Target, a YozE family protein from Sphingomonas: MYPSAPAIAQPVTDSLPTFYAEEPAIHRQPFGGWLVKQVTHRSEWIANLAKAAKADPGFPKAGDPEEVRKYLSGRGADGDVFEAIDDAEREWERL

Starting nanobody (residues numbered sequentially along each chain): QVQLQESGGGLVQTGGSLRLSCKASGRTSSLFVMAWSRQAPGKQREFVASIFLFGGITYYSGSVKGRFTVSRDNAKETVYLQMNDLKPEDSAVYYCAAKDRGGDAEDIETYEYWGRGTQVTVSS

Modelled complex:
């Protein structure tokens, strides 16, 4: 007898419920592209970061959070920016 | 109701340095980016550098990158342009600009508030 069902007793199996299920194709927005849309976000920090990102045609809209960090570090971003990126990344990951 | 006042212009030799200042006053709490532009006689006004008041993110035109540094002091509501290794082609009237709306930070047409300018002359 083959244990064919990755039962919930195997909680890390690929058949987890929707909460943990692996998406066979990623439809998630890239972080950079999502961020530039957040100009009216209730967090003033995220909204201000989004305004700066939207005002920059070279901003990496296809970038993940680390690519965005590298880009903004190269433009002299201070610690407030990186705290805003941390907060924005946490929100983006829950989408 | 934002007023911008530039200072620090003058005459300097090739290879020299100047530091420009721009003091913002009035209803400044809505400003989110400030910039420097310049205009030489017979030329179009061109973007030089900008800085976001949140986080200090900076942008430079290719012609000044590596020689000019824009910076800010939010407590004094002032931005600065440190100009090093000056060349005769840097001679121009330098204008401070600011905006509270979106648009490309390097596109001077999107800036709403403008100062009267300060003359920089670089002699050969």
């Amino acid at each position: 007898m083959y244990p064919s069902a990755p039962a919930i007793a195997q909680p890390v199996t690929d058949s987890l419920p929707t909460f943990y299920a692996e998406e066979p194709a990623i439809h998630r927005q890239p972080f950079g592209g999502w961020l530039v849309k957040q100009v009216t976000h209730r967090s003033e920090w995220i909204a201000n970061l989004a305004k700066a990102a939207k005002a920059d045609p070279g901003f990496p809209k296809a970038g993940d959070p680390e690519e965005v960090r590298k880009y903004l570090s190269g433009r002299g971003a201070d610690g407030d920016v990186f705290e805003a990126i941390d907060d924005a990344e946490r929100e983006w990951e829950r989408l | 109701q934002v007023q911008l006042q530039e200072s620090g212009g003058g005459l300097v030799q090739t290879g020299g340095s100047l530091r420009l200042s721009c003091k913002a006053s009035g209803r400044t709490s809505s400003l989110f980016v400030m910039a420097w532009s310049r205009q030489a006689p017979g030329k179009q006004r061109e973007f030089v550098a900008s800085i976001f008041l949140f986080g200090g993110i900076t942008y430079y035109s290719g012609s000044v990158k590596g020689r000019f540094t824009v910076s800010r002091d939010n407590a004094k509501e002032t931005v600065y342009l440190q100009m090093n290794d000056l060349k005769p082609e840097d001679s121009a009237v330098y204008y401070c600009a600011a905006k509270d709306r979106g648009g490309d930070a390097e596109d001077i047409e999107t800036y709403e508030y403008w100062g009267r300018g300060t003359q920089v002359t670089v002699s050969s």

All structures and binding outcomes here are computed predictions, with no affinity measurements behind them.

## Mutant 1

The predicted binding change for T58R/G103T is a decrease. In CDR2, R58 keeps its backbone hydrogen bonds to target R75 but loses the one threonine's side chain made. In CDR3, T103 only grazes target A55, as glycine did, while binder A105 loses its backbone bond to that residue. Either loss could matter.

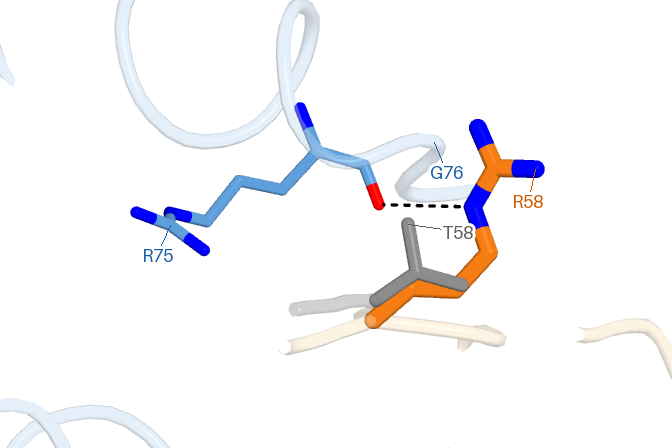
T58R near target R75 and G76, with the old side chain gray, the new one orange and target residues blue. Throughout, dashed lines are the polar contacts of just the one model drawn; the text follows the consensus of the predictions, so the two can differ.

## Mutant 2

The F32L/V33I variant's modelled engagement with the target remains about steady. In CDR1, leucine rests against target K51, which phenylalanine only brushed, and position 33 makes no lasting contact either way. The starting nanobody remains the working design.

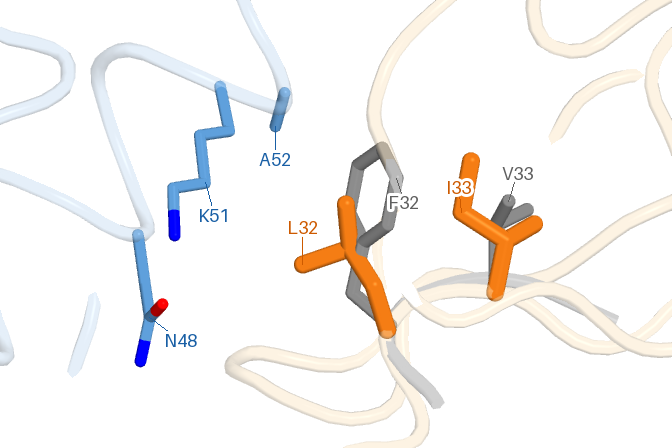
F32L/V33I with target N48, K51 and A52.

## Mutant 3

Adding F32L/G103R is expected to make binding much weaker. No reliable complex emerges. F32L was tolerated alongside V33I, so suspicion falls on arginine, which puts bulk and positive charge where glycine skimmed target A55.

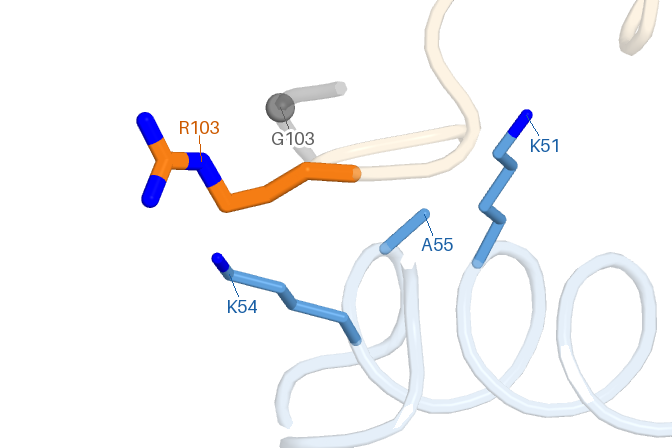
G103R overlaid on the earlier pose, with target K51, K54 and A55.

## Mutant 4

For F32G/I57L, predicted binding drops sharply. The placement becomes uncertain. Binder I57 had nestled among target L72, R75, A77 and V81, where leucine's different branching may fit poorly, though glycine could also loosen CDR1.

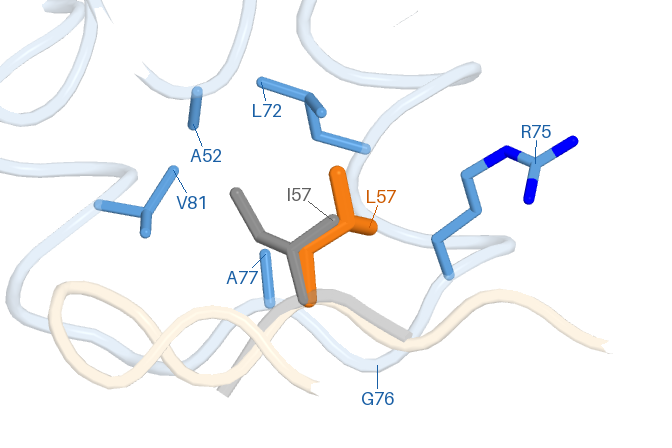
I57L superimposed on the earlier pose, with target L72, R75, A77 and V81.

## Mutant 5

The F52L/Y59R variant's computed engagement fades greatly. Its contacts cannot be read reliably. Binder F52 had covered target A52 and A55, while Y59 hydrogen-bonded to target D56 and lay against R75. Arginine might suit that aspartate but repel R75.

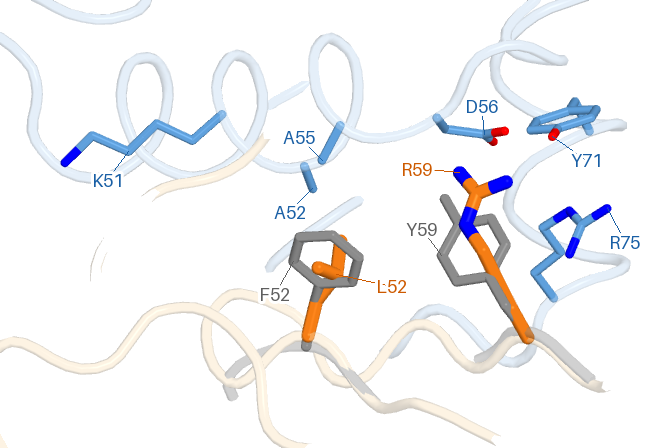
F52L/Y59R overlaid on the earlier pose, with target A52, A55, D56 and R75.

## Mutant 6

Introducing F54Y/A105S is predicted to weaken binding greatly. No clear arrangement results. Binder F54 had filled a partly hydrophobic pocket of target W45, N48, L49, D80 and V81, where an added hydroxyl may be hard to bury. Serine might also disturb the backbone bond to target A55.

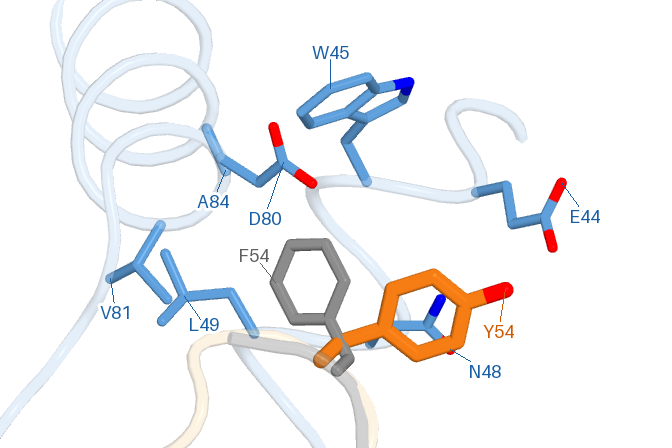
F54Y placed on the earlier pose, with target W45, N48, L49, D80 and V81.

## Mutant 7

The computed change for F54L/G55L is a large decrease in binding. L54 leaves the pocket, only brushing target N48 and D78. L55 keeps the backbone bond to D78 and meets target V81, which binder I57 loses. Binder F32 gains target N48, apparently too little to offset the vacated pocket.

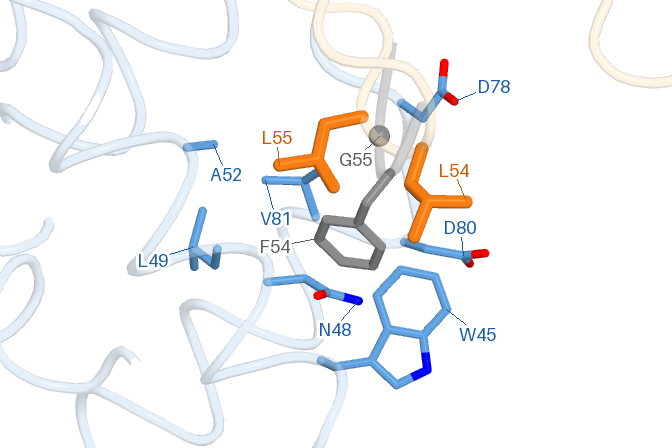
F54L/G55L with target W45, N48, L49, D78 and V81.

## Mutant 8

The G55N/D104Q variant's predicted engagement falls steeply. The complex is poorly defined. Binder G55 had bonded backbone to backbone with target D78, and D104 leaned on target P57. Asparagine may crowd the close approach to D78, but its effect cannot be separated from glutamine's.

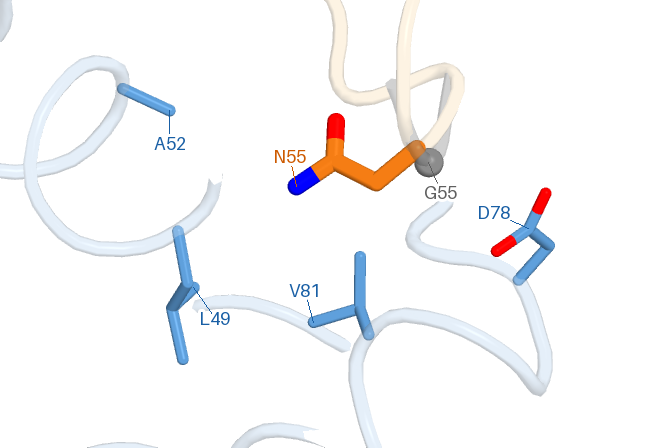
G55N overlaid on the earlier pose, with target L49, A52, D78 and V81.

## Mutant 9

With F54N/G103I added, binding is expected to be far weaker. No dependable placement appears. Small, polar asparagine seems a poor substitute for a ring against target W45, L49 and V81, and isoleucine adds bulk near target A55.

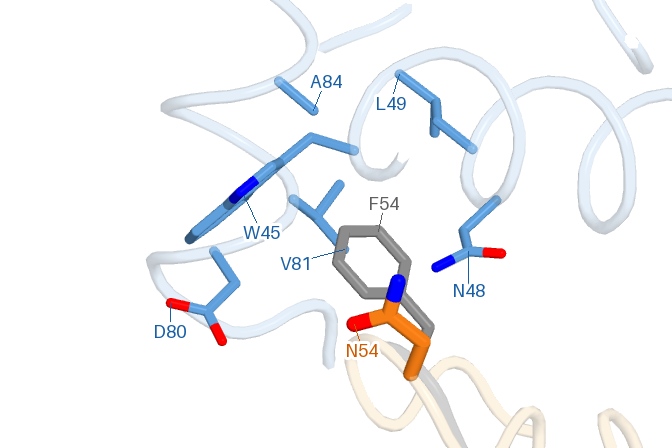
F54N superimposed on the earlier pose, with target W45, L49, D80 and V81.

## Mutant 10

For I57V/Y59E, modelled binding decreases greatly. The geometry is again unresolved. Valine offers less hydrophobic surface to target L72 and V81, and glutamate replaces a hydrogen-bond donor with a negative charge that could repel target D56.

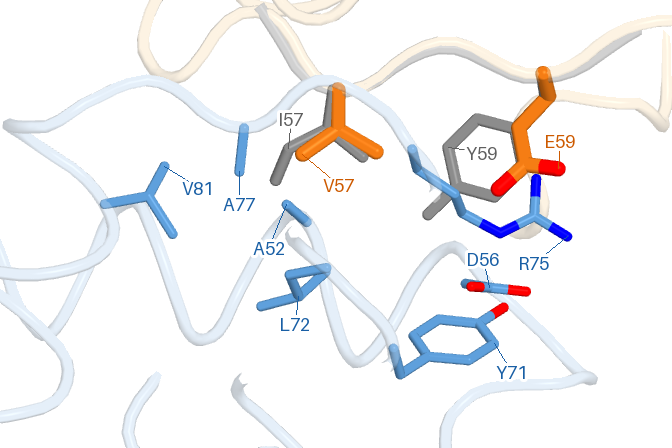
I57V/Y59E placed on the earlier pose, with target D56, L72, R75 and V81.

## Mutant 11

The T58R/K99G variant's predicted engagement intensifies. R58 keeps its backbone bonds to target R75, and its longer side chain now hydrogen-bonds to the backbone of target G76. Position 99 has no persistent contact before or after. T58R lacked the G76 bond in mutant 1, so context seems to matter, perhaps through CDR3's shape. This becomes the working design.

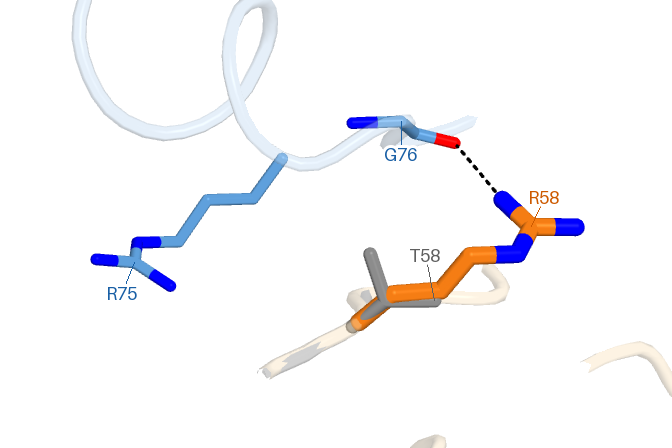
T58R with target R75 and G76.

## Mutant 12

Adding F32L/R101T is expected to make binding tighter. L32 lies against target K51, as F32 does in the working design, and position 101 stays clear of the target. Binder F54 now also reaches target A84. F32L brought no gain in mutant 2, so R101T or the changed background may help indirectly. Both mutations are carried forward.

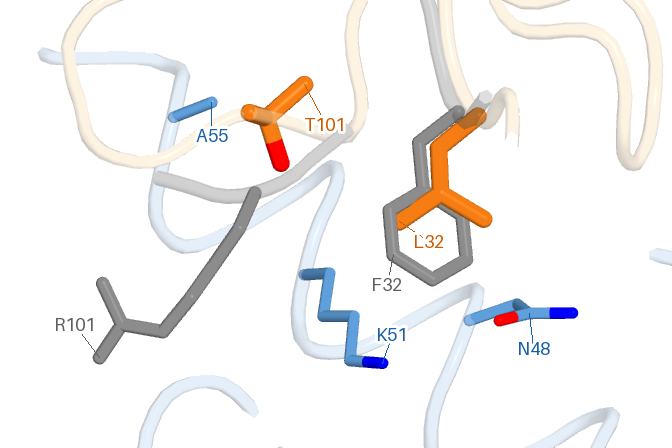
F32L/R101T with target N48, K51 and A55.

## Mutant 13

The predicted change for L32Y/Y59D is a large loss of binding. No trustworthy complex forms. Aspartate removes the ring lying against target R75 and, like glutamate earlier, sets a negative charge by target D56. Tyrosine's effect beside target K51 is unknown.

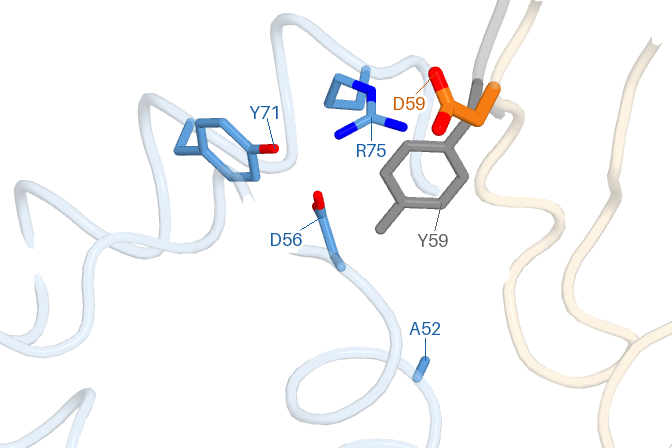
Y59D with target A52, D56, Y71 and R75.

## Mutant 14

The G55S/R58Q variant's modelled engagement fades sharply. S55 retains the backbone bond to target D78, but Q58 loses the bond to target G76. Binder F54 trades target L49 and D80 for E44, and binder L32 leaves target K51. Even a small side chain at 55 may displace the neighbouring ring.

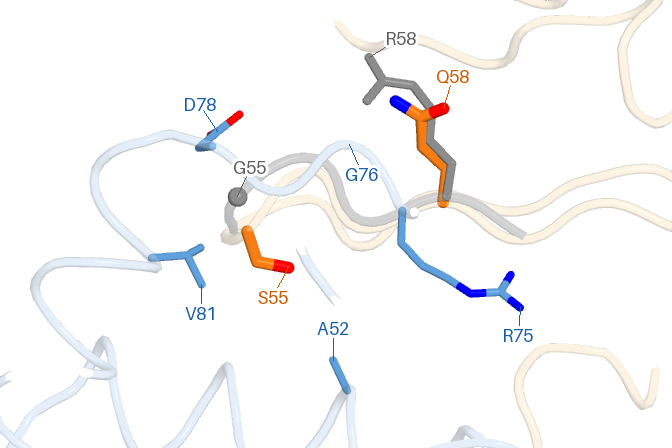
G55S/R58Q with target R75, G76, D78 and V81.

## Mutant 15

Introducing L32A/I57S is predicted to make binding much weaker. The nanobody has no settled position. Alanine shortens the side chain that met target K51, and serine probably leaves the hydrophobic patch at target L72 and V81 underfilled.

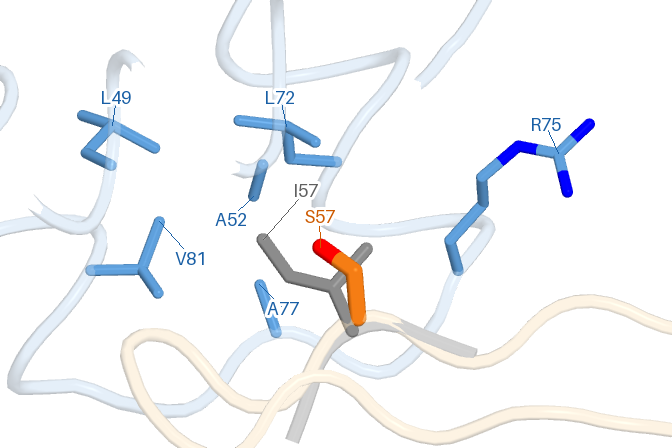
I57S overlaid on the earlier pose, with target L72, R75, A77 and V81.

## Mutant 16

For G55M/D104F, computed binding decreases steeply. M55 keeps the bond to target D78 and contacts target V81, while binder F54 loses L49, D80 and V81, suggesting that methionine competes for its space. F104 only skims target A55 and P57, where aspartate had rested against the proline.

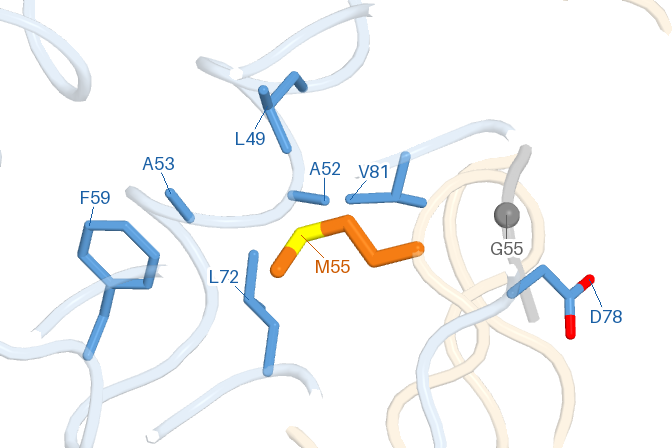
G55M with target L49, L72, D78 and V81.

## Mutant 17

The F52V/G103T variant's predicted engagement strengthens. V52 preserves the contact with target A52 using a smaller side chain, and T103 still just grazes target A55. Binder E106 moves near target D56, normally an unfavourable pairing of like charges. These contacts do not explain the gain, and G103T was part of a predicted loss in mutant 1. The pair joins the working design.

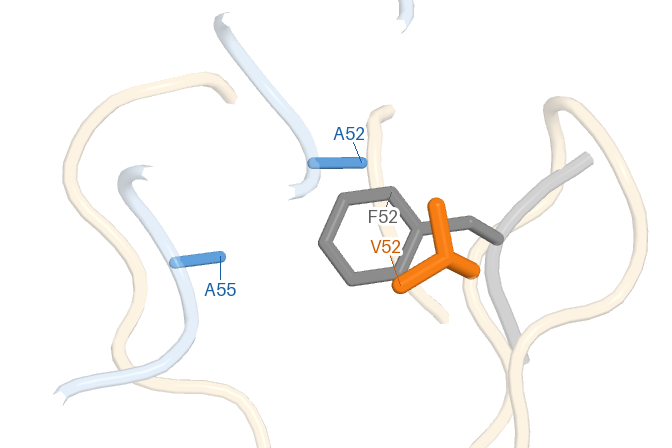
F52V with target A52 and A55.

## Mutant 18

Adding G55D/R58Q is expected to weaken binding greatly. D55 keeps the backbone bond to target D78 but brings a like charge close. Q58 loses the bond to target G76 and the backbone-to-backbone pairing with R75, though it still bonds to R75. Binder F54 gains target A52 but loses D80, and binder I57 leaves target L72 and V81, suggesting that CDR2 has shifted.

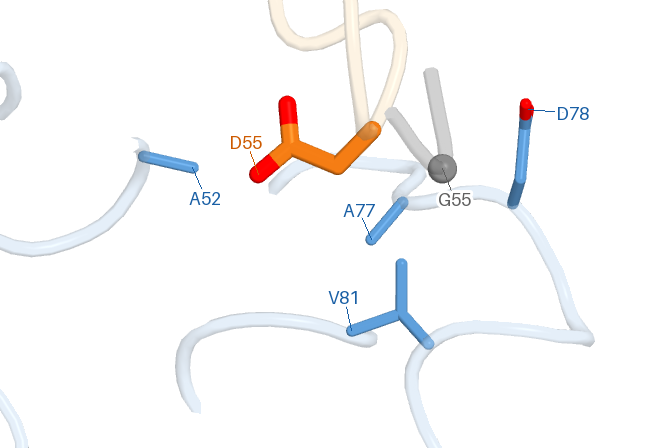
G55D with target A52, A77, D78 and V81.

## What the predictions favor

The best design is mutant 17, carrying F32L/F52V/T58R/K99G/R101T/G103T. It has a confidently modelled interface and far better predicted binding than the start.

Final sequence: QVQLQESGGGLVQTGGSLRLSCKASGRTSSLLVMAWSRQAPGKQREFVASIVLFGGIRYYSGSVKGRFTVSRDNAKETVYLQMNDLKPEDSAVYYCAAGDTGTDAEDIETYEYWGRGTQVTVSS

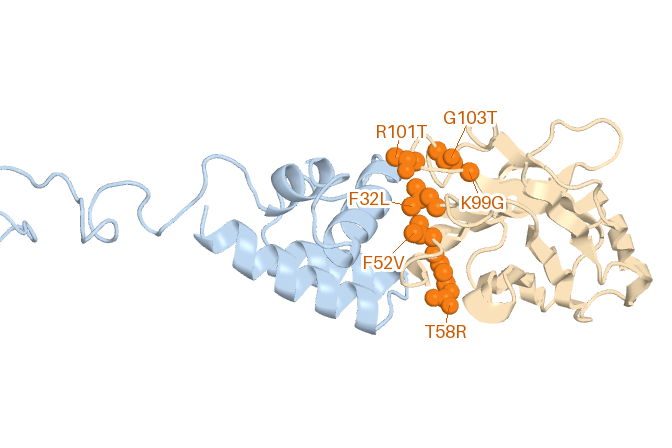
The final complex, with the target pale blue, the binder pale orange and side chains changed from the start as orange spheres.

Every mutant pairs two mutations, so preferences at single positions are inferences. CDR2 carries most of the interface. The predictions favor phenylalanine at binder 54 in the pocket around target W45, L49 and V81, glycine at 55 for the close approach to target D78, and isoleucine at 57 against target L72 and V81. They also favor tyrosine at 59, which both bonds to target D56 and lies along R75. Every mutant altering one of these positions is predicted to bind far worse.

Binder 58 supplies backbone bonding to target R75, and arginine there can also reach G76. Modest hydrophobic side chains suffice at binder 32 and 52, facing target K51 and A52. Supporting contacts worth keeping are the salt bridge from framework R72 to target D78, binder D104 against target P57, and the backbone bond from binder A105 to target A55.

The predictions argue against any side chain at binder 55, smaller or more polar residues at 54 and 57, charges at 59, and anything bulkier than threonine at 103.